The target is a WGR domain-containing protein from Morganellaceae.

Target sequence: MVKQISTHSQEYRGFIIITLPRNATRKITQYHVTLSDGDDSCHSFGKFDALAQATGFIDSLFDKK

Starting antibody Fv, numbered sequentially along each chain: VH: QVQLVQSGAEVKKPGASVKVSCKASGYTYYDDNMNWMRQAPGQGLEWMGWIDLENGGTTYADKFQGRVTFTLDTSISTAYMELSRLRSDDTAVYYCARNGYEIDLPLYWGQGTLVTVSS VL: DVVMTQSPLSLPVTLGQPASISCRSSQSFAGKYGYLLFHWYLQKPGQSPQLLIYLLFKRLSGVPDRFSGSGSGTDFTLKISRVEAEDVGVYYCMQDYKLPLTFGQGTKLEIK

Modelled complex:
Amino acid sequence: MVKQISTHSQEYRGFIIITLPRNATRKITQYHVTLSDGDDSCHSFGKFDALAQATGFIDSLFDKK
Amino acid sequence: QVQLVQSGAEVKKPGASVKVSCKASGYTYYDDNMNWMRQAPGQGLEWMGWIDLENGGTTYADKFQGRVTFTLDTSISTAYMELSRLRSDDTAVYYCARNGYEIDLPLYWGQGTLVTVSS
Amino acid sequence: DVVMTQSPLSLPVTLGQPASISCRSSQSFAGKYGYLLFHWYLQKPGQSPQLLIYLLFKRLSGVPDRFSGSGSGTDFTLKISRVEAEDVGVYYCMQDYKLPLTFGQGTKLEIK
Repeated sequence: MVKQISTHSQEYRGFIIITLPRNATRKITQYHVTLSDGDDSCHSFGKFDALAQATGFIDSLFDKK
Repeated sequence: QVQLVQSGAEVKKPGASVKVSCKASGYTYYDDNMNWMRQAPGQGLEWMGWIDLENGGTTYADKFQGRVTFTLDTSISTAYMELSRLRSDDTAVYYCARNGYEIDLPLYWGQGTLVTVSS
Repeated sequence: DVVMTQSPLSLPVTLGQPASISCRSSQSFAGKYGYLLFHWYLQKPGQSPQLLIYLLFKRLSGVPDRFSGSGSGTDFTLKISRVEAEDVGVYYCMQDYKLPLTFGQGTKLEIK
């Protein structure tokens, strides 16, 4: 279950999902999966067109074992 | 399908500059970074930095800071890498490589541009 | 910079036999999921590098399941369960935990 942490960010299983709203160049809402290292630094994993795709991607990182 | 086509091989003298182009083609534009790498003959890969395709922001590896400039011409979907004050050890194949949308890593690679620096 | 050290640098393999390539990072990747920030590229003869395995173990679409990636701490491994002729090329590990992005020196896999 995602946890809303700001207007445009959610936490899921230790990852931060950033919502990138539509604008002049971004024609759909995007969901940017990132991981914070604790110093304002974020590692970007990829972007997705739906929240369920972002959470599904995160879930897939735990399927290996 | 995203394709990256680079400019042709160059032969330069020490002290000169070179500008390599990388033209993108494909369907929808979703990418966020264009990387530049190089590969000296018989050697491994070296990351030179990237340019954000959305806003033109640049990040350069420290080794190249002050000698390399990345630019964009969005009207022709083309990225450029310019390397100045060339030395013989800059002889390499130079690659552009674009990150993917769902895979935020160098994913689509140009064919490479050989730059030879010799006196 | 994070230094990535591959071994072996040259790997002659008999067709149909397994192969294993090691990569060691000069520092561990901090954070709960930092260990995922490790990837493998393949450069086939005369071609540009191509992504093979990303996020430690995920195969790019079209990569056969005979390729697998694993690792822990600073030690990472690419395995090929049965080497085929099309697997010839130079394998590079790569990390994106810290900038600059850095690659290993490469492991040249060839059929003996």

All structures and binding changes here are computed rather than measured, with each outcome reflecting how a structure prediction model scores that variant's interface.

## Step 1: CDR-H1 and CDR-L2

Heavy D32N + light L60A is predicted to improve binding and becomes the parent. The neutral asparagine gives up a salt bridge to target K47, and heavy E54 loses its own to target R26. Light position 60 makes no lasting contact before or after, so the contacts do not explain the gain.

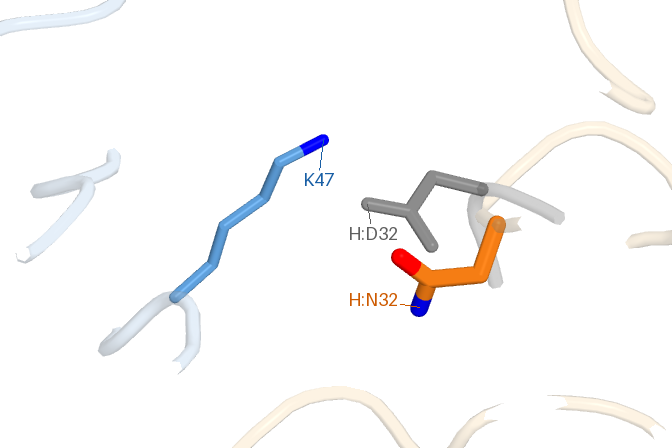
Heavy D32N beside target K47, with the old side chain gray, the new one orange and the target blue. Only one of the repeated predictions is pictured each time, with dashes for its possible hydrogen bonds; the text counts only contacts that most of the models share.

## Step 2: Two carboxylates

Heavy Y101D + light L55E ranks far lower than the parent. In CDR-H3, heavy Y101 hydrogen-bonds to target Q30 and lies against target K47, pairing with its backbone. In CDR-L2, light L55 rests on target F45 and F57. The variant cannot be placed reliably; burying a charge against those phenylalanines is probably costly, though either swap could be responsible.

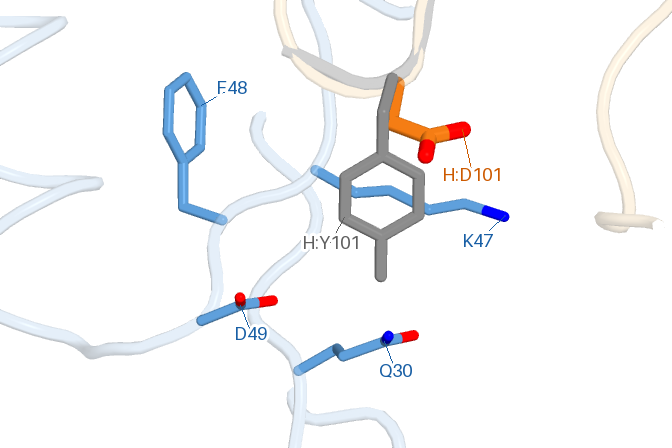
Heavy Y101D, laid onto the parent's pose, near target Q30, K47, F48 and D49.

## Step 3: Neighbors in CDR-L2

Light F57H + K58L is inferior by the score. The histidine stays against target L61 and adds a hydrogen bond to its backbone. The leucine trades the lysine's hydrogen bond to target S60 for contact with target L61, which light L55 now also reaches. The extra contact with this helix may not repay the lost bond or the lost phenyl ring.

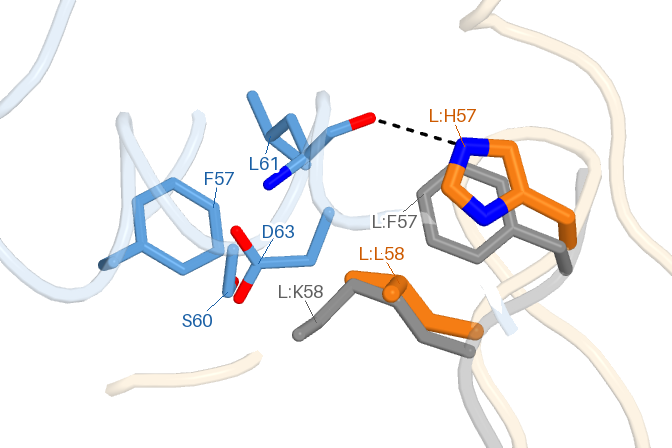
Light F57H + K58L with target F57, S60, L61 and D63.

## Step 4: Light position 33

Light Y33I leaves the ranking about where it was, and the parent stays. This CDR-L1 tyrosine sits against target F15, L35 and F62 and hydrogen-bonds to the backbone of target R13. Isoleucine drops the bond and exchanges target F62 for F45, which suggests that hydrophobic coverage matters more here than the hydroxyl.

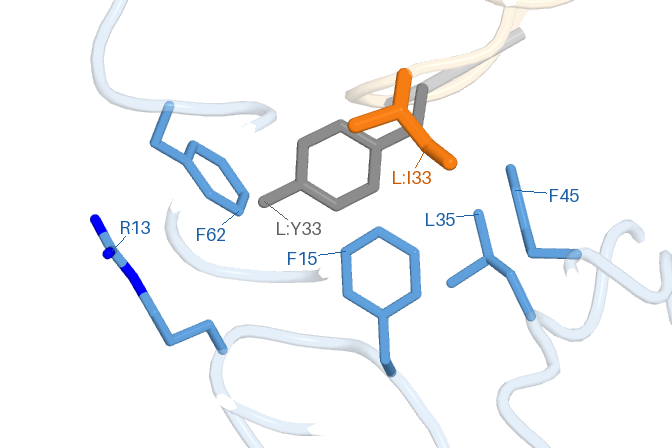
Light Y33I among target R13, F15, L35, F45 and F62.

## Step 5: Neighbors in CDR-H3

Heavy I103S + D104L is predicted to impair binding severely. Heavy I103 only grazes target F45, but heavy D104 hydrogen-bonds to target S44 and pairs backbone to backbone with target F45. No dependable complex emerges, perhaps because the swaps disturb how the loop meets this strand.

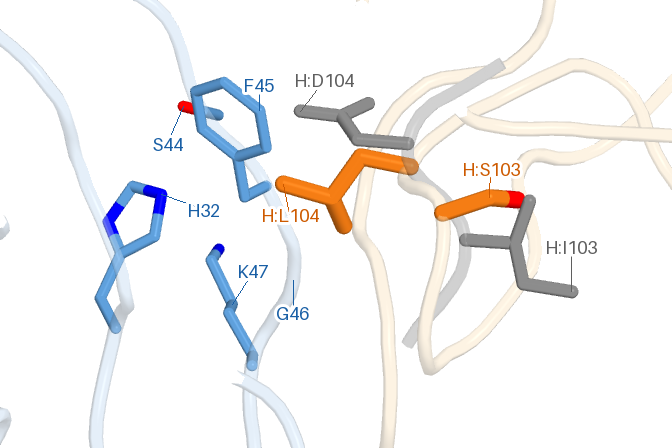
Heavy I103S + D104L near target H32, S44, F45 and G46.

## Step 6: Light position 96

With light D96T, in CDR-L3, the score is essentially unchanged and the swap is not kept. Aspartate hydrogen-bonds to target H43, whereas threonine only brushes it, and heavy D104 also lets go of target F45. New contacts may compensate: a backbone hydrogen bond from light Y97 to target H43, light L36 against target F45, and a salt bridge from heavy D31 to target R26.

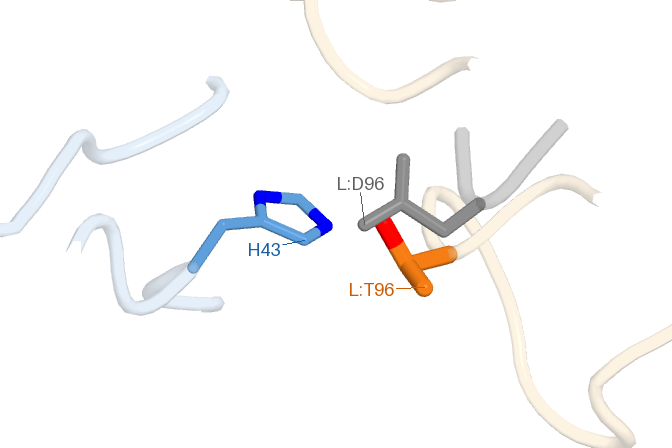
Light D96T beside target H43.

## Step 7: Two light-chain aromatics

Light Y33W + F57S ranks far lower, with no trustworthy binding mode. Tryptophan may crowd the tyrosine's site at target F15, L35 and F62, while serine removes the ring that covers target L61. The two effects cannot be separated.

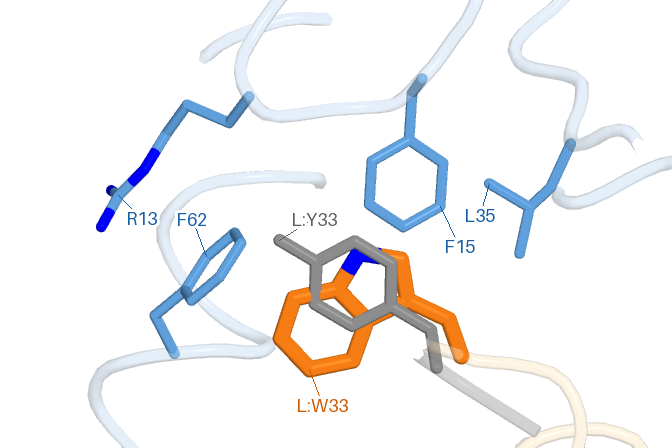
Light Y33W with target R13, F15, L35 and F62.

## Step 8: CDR-H3 and CDR-L1

By the score, heavy D104L + light L37S is far inferior, and its placement is uncertain. Both parent residues hold the same target strand, heavy D104 at S44 and F45 and light L37 at H43 and F45. Removing a polar partner and a hydrophobic one together plausibly loosens that grip.

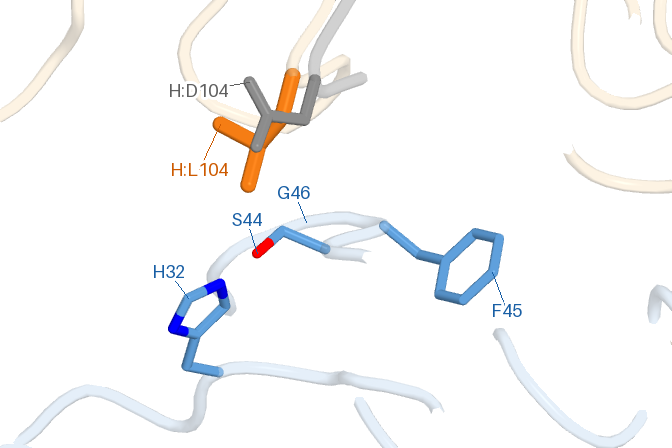
Heavy D104L near target H32, S44, F45 and G46.

## Step 9: Leucine and lysine in CDR-H3

Heavy Y101L + D104K is expected to impair binding greatly, and the model cannot settle on a complex. The parent residues pair with the backbone of target K47 and F45. Such pairing needs no particular side chain in principle, but losing the ring and reversing a charge may pull the loop out of register.

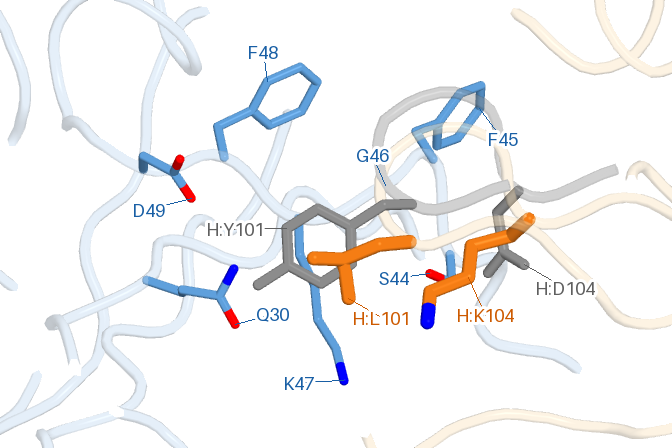
Heavy Y101L + D104K along target Q30 and S44 through D49.

## Step 10: Shorter side chains in CDR-H3

Heavy Y101G + E102D ranks lower. Glycine keeps the backbone bond to target K47 but loses the side-chain contacts with target Q30 and K47, while aspartate still meets target F48. Heavy D104 also releases target F45, and light D96 loses its bond to target H43. A more flexible loop may outweigh the new contacts of heavy E54 with target R26 and light L36 with target F45.

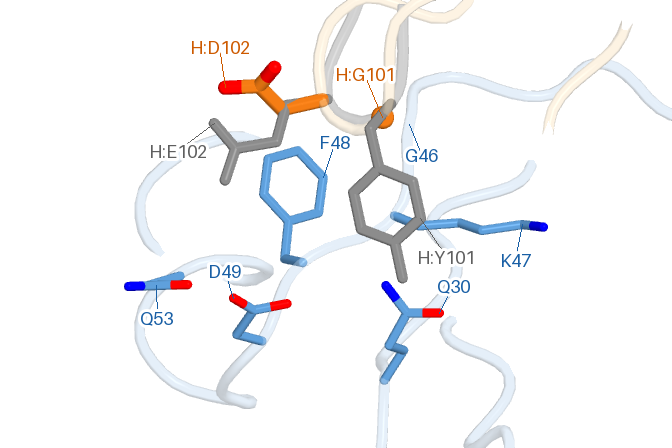
Heavy Y101G + E102D with target Q30, K47, F48 and D49.

## Step 11: Light position 55

Light L55W is far superior by the score and becomes the parent. Leucine touches target F45 and F57; tryptophan keeps both and reaches target L61. The broad indole probably fills the hydrophobic surface between strand and helix more completely.

Around it, light L36 gains target F45, and a backbone bond from light Y97 replaces the light D96 bond to target H43. Heavy E54 regains its salt bridge to target R26.

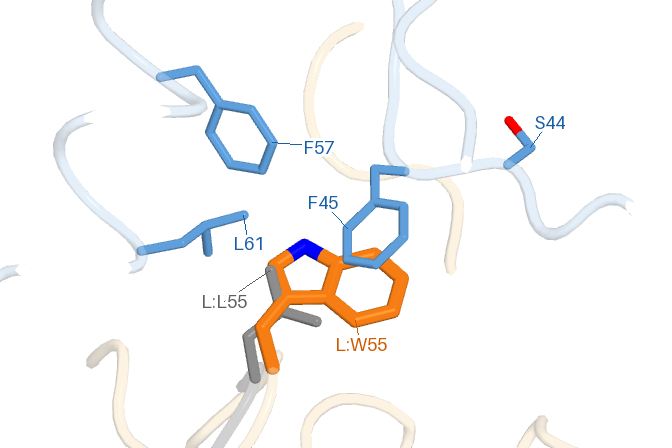
Light L55W with target S44, F45, F57 and L61.

## Step 12: Methionine and lysine

Heavy E102M + light W55K ranks far below the new parent. Methionine lies on target F48 as glutamate does. Lysine reaches target F45 and L61 but loses target F57, and heavy D104 comes away from target F45. A charged, flexible chain on this hydrophobic patch is the likelier culprit, though it is not tested alone.

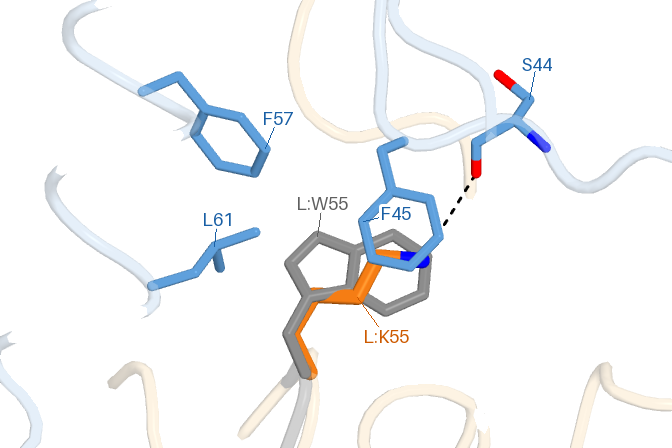
Light W55K facing target F45, F57 and L61.

## Step 13: Aspartate and phenylalanine

Heavy Y101D + light L37F is predicted to impair binding sharply and yields no convincing complex. Aspartate would put a negative charge near target D49, to which the parent's tyrosine hydrogen-bonds. Phenylalanine may also be too bulky for the leucine's place against target H43 and F45.

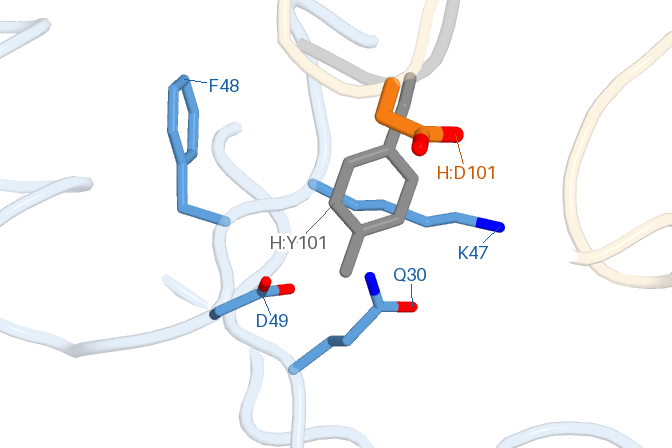
Heavy Y101D near target Q30, K47, F48 and D49.

## Step 14: Phenylalanine and serine in CDR-H3

Heavy Y101F + D104S is far inferior by the score. Phenylalanine loses the hydrogen bond and packing with target D49 but keeps target Q30, K47 and F48, and serine reproduces the aspartate's contacts with target S44 and F45. So small a change in contacts does not explain so large a drop.

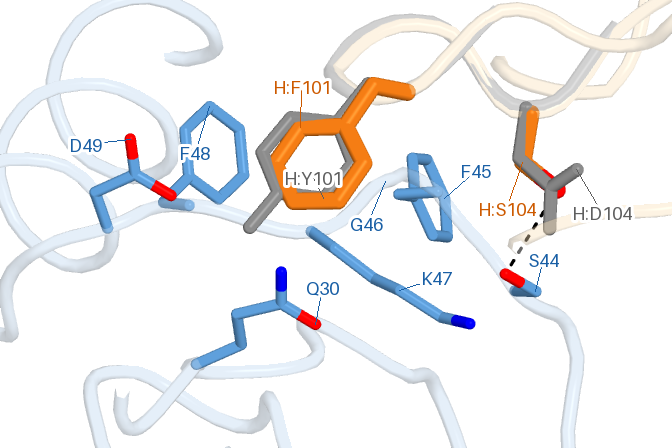
Heavy Y101F + D104S with target Q30 and S44 through D49.

## Step 15: Heavy 99 and light 55

Heavy N99D + light W55L ranks far lower. Heavy position 99 has no persistent target contact in either form. Leucine gives up target L61, while light L36 loses target F45 and heavy E54 loses target R26. This undoes the swap of step 11, so the missing indole probably accounts for much of the fall.

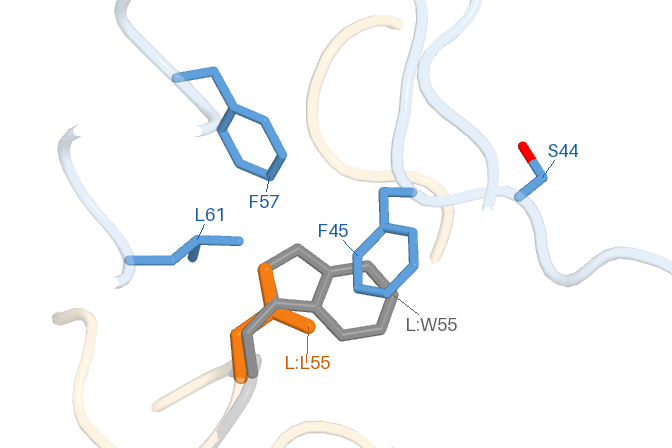
Light W55L against target F45, F57 and L61.

## Step 16: CDR-L1 and CDR-L3

Light G34K + D96T is predicted to improve binding and is carried forward. Where glycine makes no stable contact, lysine lies along target L35 and H43, forms a salt bridge with target D37 and hydrogen-bonds to target S41. Light position 96 goes from a glancing touch to a backbone hydrogen bond with target H43, and the heavy E54 bridge to target R26 disappears. Since light D96T alone is neutral on an earlier parent, the lysine is the likely source of the gain.

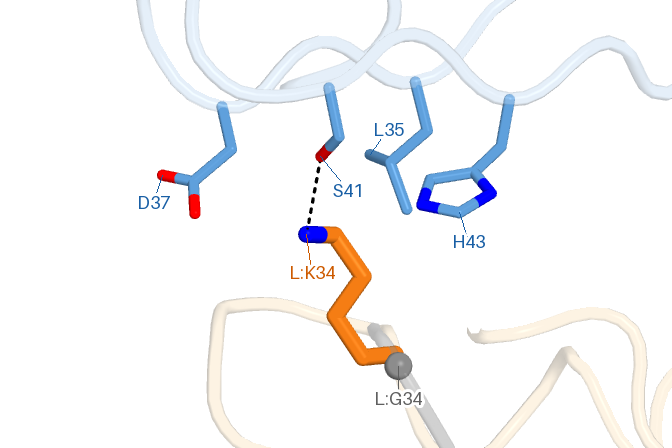
Light G34K with target L35, D37, S41 and H43.

## Step 17: Two branched side chains

Heavy Y101V + light F57I ranks level with the parent and is not adopted. Valine keeps the packing and backbone bond at target K47 but loses target Q30, F48 and D49. Isoleucine loses target K64 and stays on target L61, which light K58 now also touches. Neither ring seems essential when these smaller hydrophobic residues stand in.

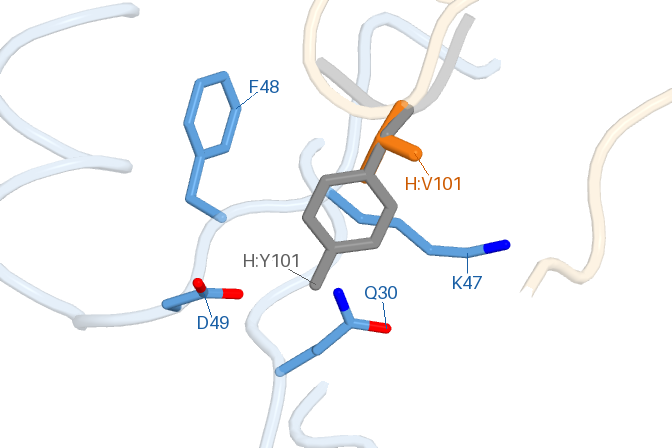
Heavy Y101V beside target Q30, K47, F48 and D49.

## The final design

The best design comes from step 16 and ranks far higher than the start. It carries heavy D32N and light G34K + L55W + L60A + D96T.

Final sequence: VH: QVQLVQSGAEVKKPGASVKVSCKASGYTYYDNNMNWMRQAPGQGLEWMGWIDLENGGTTYADKFQGRVTFTLDTSISTAYMELSRLRSDDTAVYYCARNGYEIDLPLYWGQGTLVTVSS VL: DVVMTQSPLSLPVTLGQPASISCRSSQSFAGKYKYLLFHWYLQKPGQSPQLLIYWLFKRASGVPDRFSGSGSGTDFTLKISRVEAEDVGVYYCMQTYKLPLTFGQGTKLEIK

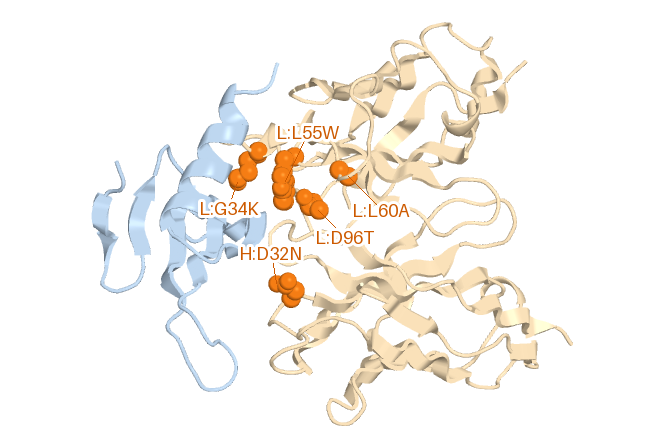
The final complex, with the target pale blue, the binder pale orange and side chains that differ from the start as orange spheres.

## What this target wants

Above all, the predictions favor a large aromatic at light 55, where tryptophan spans target F45, F57 and L61, supported by light L36 and L37. They also appear to favor lysine at light 34, reaching target D37 and S41. Light 33 and 57 suit hydrophobic residues, aromatic or branched, and light 96 accepts aspartate or threonine. Light K58 is worth keeping for its bond to target S60.

In the heavy chain, the favored designs pair CDR-H3 with the target backbone at F45 and K47. Heavy 101 takes tyrosine and seems to tolerate valine. Aspartate is the safest choice at heavy 104, since every variant replacing it ranks far lower, although each carries a second swap.

With the same caution about paired swaps, the predictions argue against charge at light 55, aspartate or glycine at heavy 101, and serine in place of the hydrophobic residues at light 37 and 57.